# Nanobody variants against a phytanoyl-CoA dioxygenase family protein

The target is a phytanoyl-CoA dioxygenase family protein from Gammaproteobacteria.

Target sequence: MELITAEQVAEFRRTGFVRLDQLVDAEAVAELRVAYDALIEQGATGAGTRDSRLGGLTRQIVHPEKSHTLFEDNVALRAGREVARALRDWDEPAYFYSQLLFKPPGHPHATPWHQDDAYGAMPFAPAGTPLSHASLQFWLALDDVDVANGCMHFHPPLSDDRVLPHRVAAGDPHADDRLLGLVDDSCIDPEAVVACPLRAGGATVHDSGTLHYTPPNQSARPRRAYIFNFADPAFVARITGQQG

Starting nanobody, numbered sequentially along the chain: QVQLVESGGGLVQAGGSLRLACIASGRASDLVVAAWFRQAPGKEREFVAAIGLIMGYTYYGESVKGRFTISRDNAKNTVYLQMNRLKPEDTAVYFCAASEVTVPITPRPEEYAFWGQGTQVTVSS

Folding the sequences together gives this model.
């Protein structure tokens, strides 16, 4: 089964994001749901897991692989690594970060427009080149998702290829769960926004510099997202050696 | 309103160590990045190190990389600069700076809204 086409690779390189209609099959979705629901319902207590709420608002389990072995290695991670090789020409994409992000039915909070690079507080690119976005984020839908229950939304690249100013939108510094959002979202053109509905087992992949957003879940359906990241090994070595 | 107060400066012999602290008060919970800059007599202010207060990622100026370590304790609203293997050219006034808005890695002082008063570090040969 071809996980990603040359046309999709070209789309990603032009826009910084791409939709994959199927990253994993229904059997894999069912297996992941069981583990996901166990951690959400019972709590995730493994050393190195953070079970909290993003911005104090949206249930988040960071590094679920430290609390459940299915998240150490699974078909989604293996497929994602193959996709990452195609998108970035990395010989060995380095895994470094994953999370479960859950919007239950009726969840009133958006995840505001942001770029993932903002969480490192700063991007950097050599003079004369586009910003080097260091990582890829996979957003795997474990439920059918659309605008009503909080699917991914992306904005195409701005003419100024950089990480924009962000500030704290919500959260408690003592909980390490602060949610960032754009200081000024007037750069978001509503007519340019791309909503990415998916069936369960589909995914989006975006570059760490890509502007993205998810709306509230105003529906009676859950929205379970399994999010995982791959990066250039040099980037991972730098951030793991610089943890404060 | 945010106030930054540095401490830990002083006189030290070459090869020695010092640890600077920057304590933030007021609305410190809104800070997303902190940095150390230094200014030697007759020179422009130089970027030393920065730390993202959300994820803890760190960045260093080339002249201090491998010798200095920036770290944070969010519970105490404090950022530290551990300075090892100090050289006479590290002599400067060290300033803590911070922002409520993310900044580019290009280390320009005008990107930071809040500044401490500075603390003198003198490294004797």
């Amino acid at each position: 089964m071809e996980l990603i086409t040359a046309e999709q690779v070209a789309e990603f390189r032009r826009t910084g994001f791409v939709r994959l209609d199927q990253l994993v099959d229904a059997e894999a979705v069912a297996e992941l749901r069981v583990a996901y629901d166990a951690l959400i319902e019972q709590g995730a207590t493994g050393a190195g897991t953070r079970d909290s709420r993003l911005g104090g608002l949206t249930r988040q389990i960071v590094h679920p692989e430290k609390s459940h072995t299915l998240f150490e290695d699974n078909v989604a991670l293996r497929a994602g690594r193959e996709v990452a090789r195609a998108l970035r020409d990395w010989d060995e994409p380095a895994y470094f970060y994953s999370q479960l992000l859950f919007k239950p039915p009726g969840h009133p909070h958006a995840t505001p427009w942001h770029q993932d690079d903002a969480y490192g507080a700063m991007p950097f690119a050599p003079a004369g080149t586009p910003l080097s976005h260091a990582s890829l984020q996979f957003w795997l839908a474990l439920d059918d998702v659309d605008v009503a229950n909080g699917c991914m939304h992306f904005h195409p690249p701005l003419s100024d290829d950089r990480v924009l100013p962000h500030r704290v939108a919500a959260g408690d510094p003592h909980a390490d769960d602060r949610l960032l959002g754009l200081v000024d979202d007037s750069c978001i053109d509503p007519e340019a926004v791309v909503a990415c509905p998916l069936r369960a087992g589909g995914a989006t992949v975006h570059d760490s510099g890509t502007l993205h957003y998810t709306p509230p879940n105003q529906s009676a359906r859950p929205r379970r997202a399994y999010i995982f990241n791959f990066a250039d090994p040099a980037f991972v070595a730098r951030i793991t050696g610089q943890q404060g | 309103q945010v106030q930054l107060v540095e401490s830990g400066g002083g006189l030290v012999q070459a090869g020695g160590s010092l640890r600077l602290a920057c304590i933030a008060s007021g609305r410190a919970s809104d800070l997303v990045v902190a940095a150390w800059f230094r200014q030697a007599p007759g020179k422009e202010r130089e970027f030393v190190a920065a730390i993202g207060l959300i994820m803890g990622y760190t960045y260093y100026g080339e002249s201090v990389k491998g010798r200095f370590t920036i770290s944070r304790d969010n519970a105490k609203n404090t950022v530290y600069l551990q300075m090892n293997r100090l050289k006479p050219e590290d002599t400067a006034v060290y300033f803590c700076a911070a922002s409520e808005v993310t900044v580019p890695i290009t280390p320009r002082p005008e990107e930071y809204a809040f500044w401490g008063q500075g603390t003198q570090v003198t490294v004797s040969s």

All structures and outcomes here are computed predictions; binding has not been measured.

## 1. I105T + T106S

Problem: In the binder's CDR3, I105 packs against target P123 and F124, while T106 makes no consistent contact. Is predicted binding preserved with I105T + T106S?

Solution: No, it is greatly reduced, and the starting design remains the incumbent, the best so far. The variant has no reliable docked position. Lost nonpolar contact may contribute, but neither replacement is tested alone.

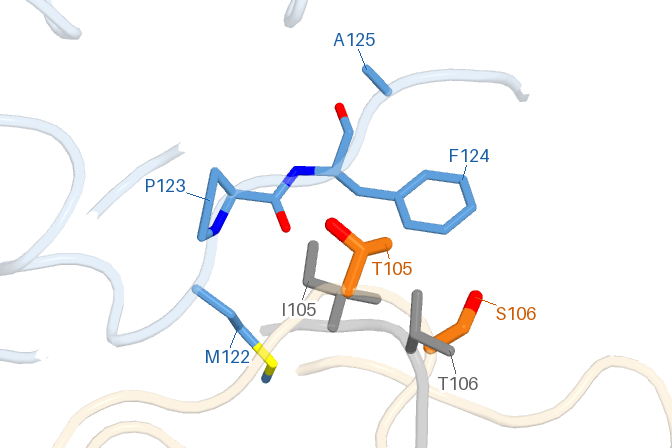
I105T + T106S overlaid on the earlier pose near target P123 and F124, with old side chains gray, new ones orange and target residues blue. Throughout, dashed lines are the polar contacts of just the one model drawn; the text follows the consensus of the predictions, so the two can differ.

## 2. D30S + Y59P

Problem: Binder D30 (CDR1) grazes target V168, and binder Y59 (CDR2) grazes target G120 and M122. Does D30S + Y59P weaken or strengthen the predicted grip?

Solution: It weakens it sharply, leaving the placement uncertain. Such light contacts hardly explain this; the shape of CDR2 may depend on tyrosine.

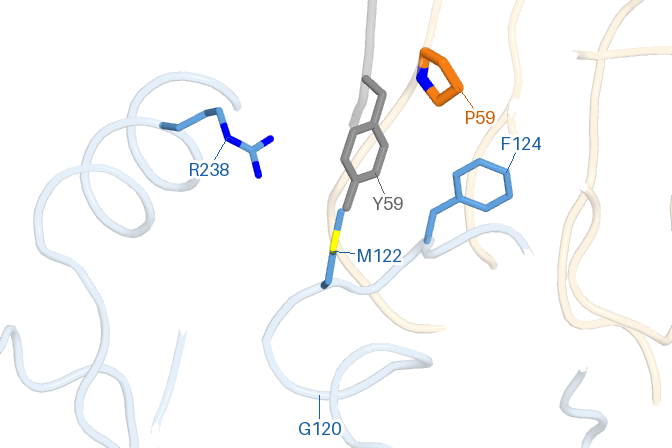
Y59P near target G120, M122 and F124.

## 3. M55G + T106S

Problem: Binder M55 (CDR2) rests against target Y119, and binder T106 has no regular partner. Does M55G + T106S raise predicted binding?

Solution: It doesn't; it lowers it greatly, and no convincing complex emerges. Glycine removes a side chain well suited to an aromatic ring, though T106S may also contribute.

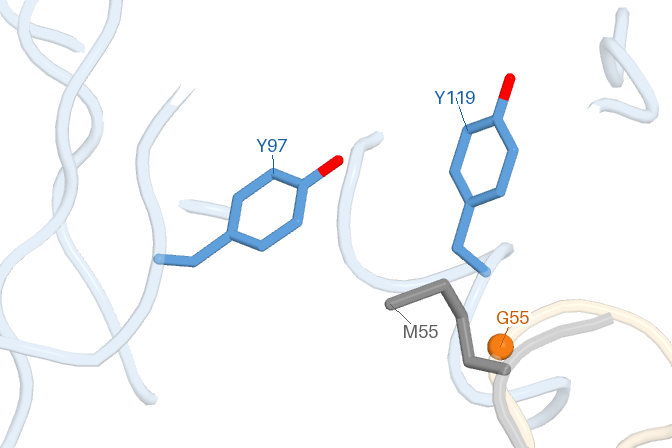
M55G overlaid on the earlier pose beside target Y97 and Y119.

## 4. V32F + T58S

Problem: Binder V32 (CDR1) brushes target V168 and L180, and binder T58 (CDR2) hydrogen-bonds to the backbone of target Q242. Is V32F + T58S expected to bind worse?

Solution: Yes, far worse, with no dependable docking. Serine keeps the hydroxyl, so crowding by phenylalanine is a plausible but unproven cause.

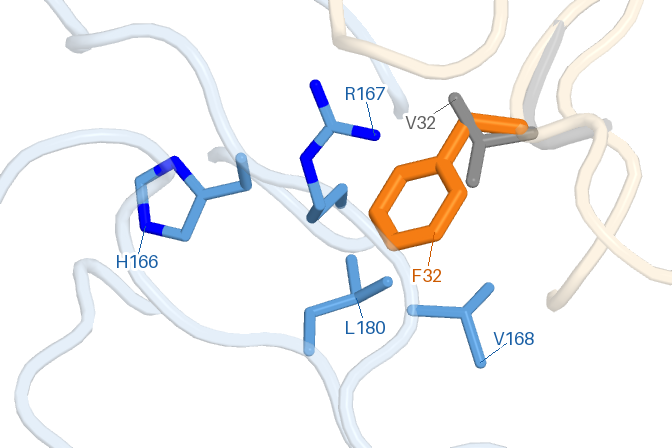
V32F overlaid on the earlier pose near target V168 and L180.

## 5. D30Y + L53G

Problem: Binder D30 lightly touches target V168, and the backbone of binder L53 (CDR2) hydrogen-bonds to target R178. Would D30Y + L53G be predicted to bind better or worse than the incumbent?

Solution: Much worse, and its position is unresolved. Glycine can still make backbone bonds but may loosen the loop; losing aspartate could also matter.

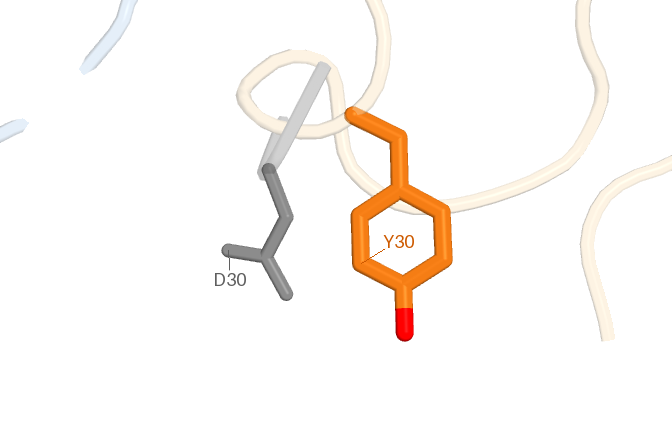
D30Y overlaid on the earlier pose, with no target residue close enough to draw.

## 6. I54V + M55T

Problem: In the binder's CDR2, I54 nestles against target Y119, R178 and L180, and M55 also meets Y119. Does I54V + M55T hurt predicted binding?

Solution: Yes, badly, and no trustworthy arrangement appears. Both side chains shorten, probably leaving the surface around target Y119 poorly covered.

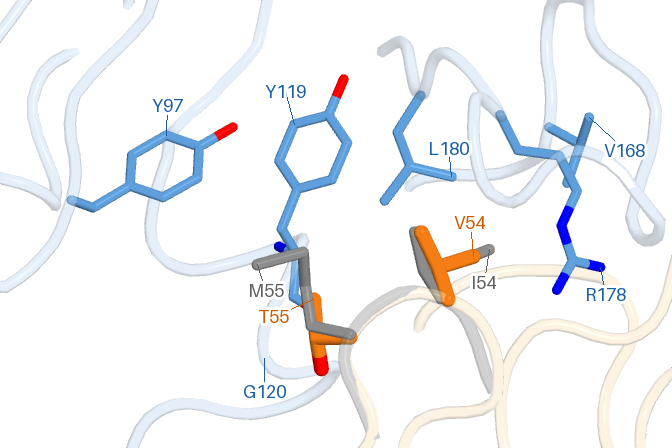
I54V + M55T overlaid on the earlier pose near target Y119, R178 and L180.

## 7. Y59I + T102S

Problem: Binder Y59 skims target G120 and M122. Binder T102 (CDR3) lies against target H166 and hydrogen-bonds to its backbone through both main chain and side chain. Is predicted binding preserved with Y59I + T102S?

Solution: No, it drops steeply, and the docking is uncertain. Serine retains the hydroxyl, so threonine's methyl group, the lost tyrosine ring or both may matter.

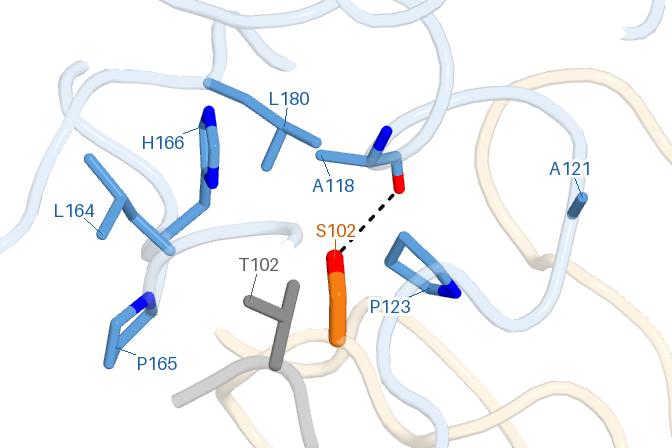
T102S near target A118, P165 and H166.

## 8. M55G + P104G

Problem: Binder M55 contacts target Y119, while binder P104 (CDR3) has no lasting contact. Does M55G + P104G weaken or strengthen the modelled grip?

Solution: It weakens it severely, with no clear binding position. Every variant that shortens M55 fares poorly, suggesting its reach matters, although each carries a second replacement.

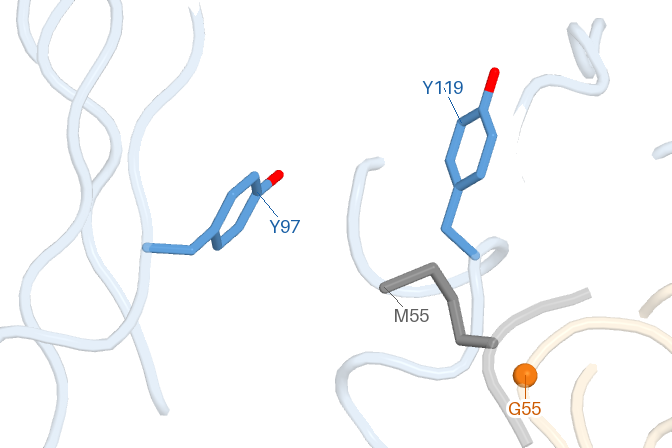
M55G beside target Y97 and Y119.

## 9. G52S + E100Y

Problem: Binder G52 (CDR2) has no consistent partner, and binder E100 (CDR3) just reaches target H166, R167 and V168. Does G52S + E100Y raise predicted binding?

Solution: It doesn't; it lowers it, and the placement is unreliable. Removing a negative charge near target R167 might contribute, but these faint contacts settle little.

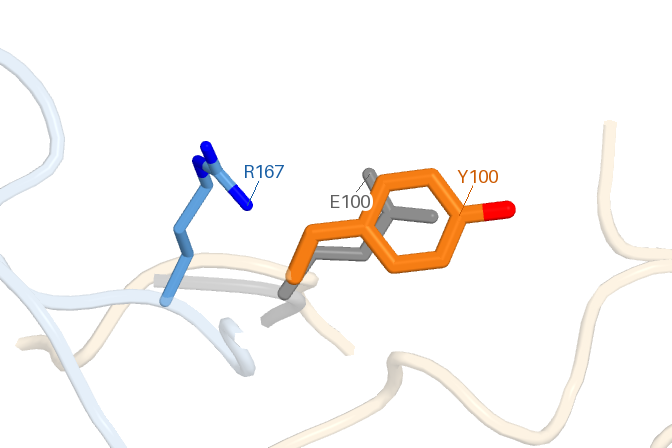
E100Y beside target R167.

## 10. T58S + T102K

Problem: Binder T58 hydrogen-bonds to the backbone of target Q242, and binder T102 to that of target H166. Is T58S + T102K expected to bind worse?

Solution: Yes, much worse, without a credible complex. Long, charged lysine seems a poor substitute for a compact hydroxyl held against the target backbone, though T58S may share the blame.

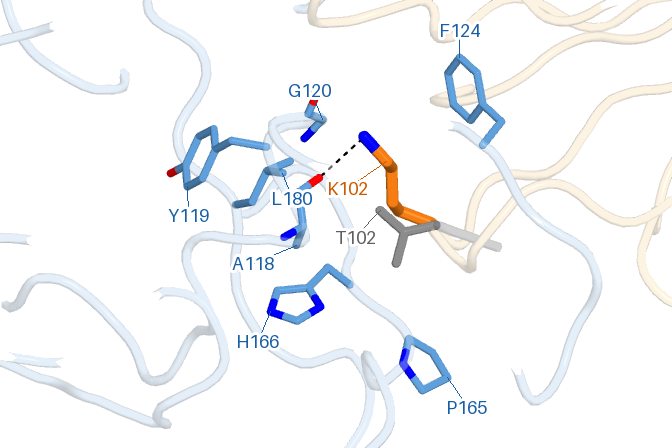
T102K near target A118, Y119 and H166.

## 11. T102Y + P104R

Problem: Binder T102 sits against target H166, while binder P104 has no steady partner. Would T102Y + P104R be predicted to bind better or worse than the incumbent?

Solution: Far worse, with no settled docking. Smaller, longer and aromatic replacements of T102 all accompany losses, suggesting a close fit for threonine, though none is tested alone.

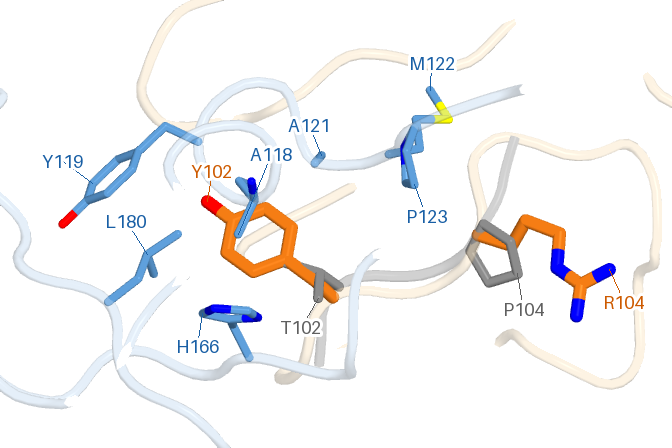
T102Y + P104R overlaid on the earlier pose near target A118, P123 and H166.

## 12. P104N + I105N

Problem: Binder P104 makes no regular contact, and binder I105 leans on target P123 and F124. Does P104N + I105N hurt predicted binding?

Solution: No, it helps greatly, and this variant becomes the incumbent. Binder N104 hydrogen-bonds to the backbone of target V163, and binder N105 rests against target A127. The amide offers a bond that proline cannot, and the loop may settle differently, but the credit belongs to the pair. Isoleucine's lost packing therefore seems insufficient to explain variant 1.

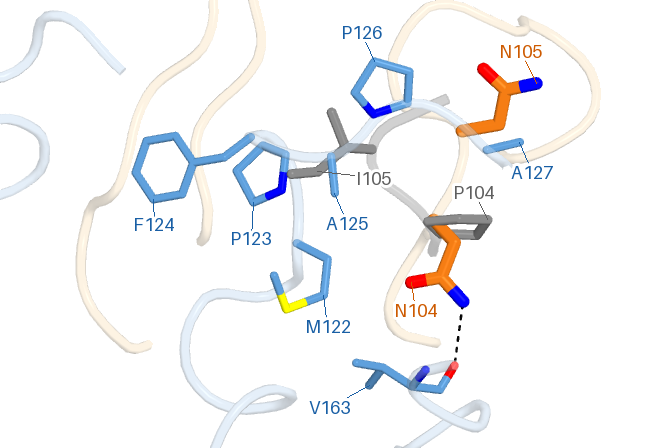
P104N + I105N near target P123, F124, A127 and V163.

## 13. Y57F + T106E

Problem: In the incumbent, binder Y57 (CDR2) packs against target G120, F124 and I239, and binder T106 brushes target M122, P123 and A125. Is predicted binding preserved with Y57F + T106E?

Solution: No, it is heavily reduced, and the position becomes uncertain. Glutamate may bring an unwelcome charge to a nonpolar loop, or tyrosine's hydroxyl may matter. The incumbent stays.

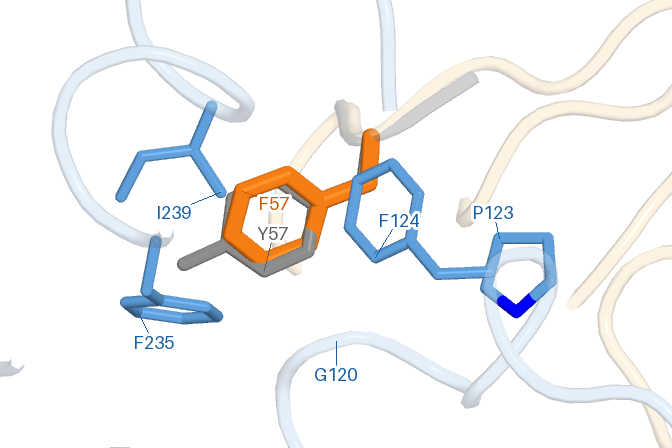
Y57F overlaid on the earlier pose near target G120, F124 and I239.

## 14. S29F + G52L

Problem: Binder S29 (CDR1) touches target P173 and hydrogen-bonds through its backbone to target R178. Binder G52 grazes target G120 and A121. Does S29F + G52L weaken or strengthen the predicted grip?

Solution: It strengthens it, and both replacements are kept. Binder F29 retains the backbone bond and spreads across target G171, D172, P173 and R178, while binder L52 meets target G120. Larger nonpolar side chains probably fill open space, though their separate effects are unknown.

Elsewhere, binder Y59 gains packing with target F124, and binder framework residue N74 touches and hydrogen-bonds to target D176. Binder L53 and A75 lose backbone bonds to target R178 and H174 respectively, and binder N105 leaves target A127.

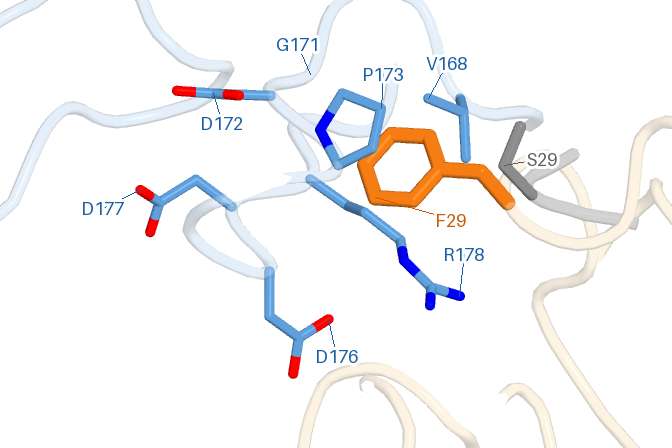
S29F near target G171, D172, P173 and R178.

## What the predictions favor

The best design carries S29F + G52L + P104N + I105N. It has a confidently modelled interface and is predicted to bind far better than the start.

Final sequence: QVQLVESGGGLVQAGGSLRLACIASGRAFDLVVAAWFRQAPGKEREFVAAILLIMGYTYYGESVKGRFTISRDNAKNTVYLQMNRLKPEDTAVYFCAASEVTVNNTPRPEEYAFWGQGTQVTVSS

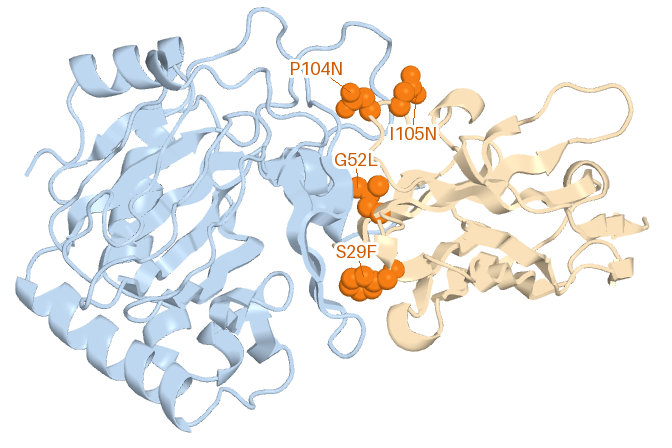
The final complex, with the target pale blue, the binder pale orange and side chains that differ from the start shown as orange spheres.

The predictions favor nonpolar and aromatic cover for the target's Y119–F124 stretch. Binder I54 and M55 meet Y119, binder L52 and Y57 meet G120, and binder F47, Y59 and P107 meet F124. Binder F29 supplies a broad ring against target G171–P173, and binder V101 a compact nonpolar group against target P165 and V183.

Small polar side chains suit the hydrogen-bonding sites: binder T102 at the backbone of target H166, binder N104 at that of target V163, and binder N74 at target D176. The main chain matters too, with binder F29 and L31 bonding to target R178, and binder T106 to target P123.

The predictions discourage shortening binder I54 or M55, replacing T102, removing the ring of Y59, and placing bulk at 32 or charge at 106. Because every variant pairs two replacements, these preferences for single positions remain inferences.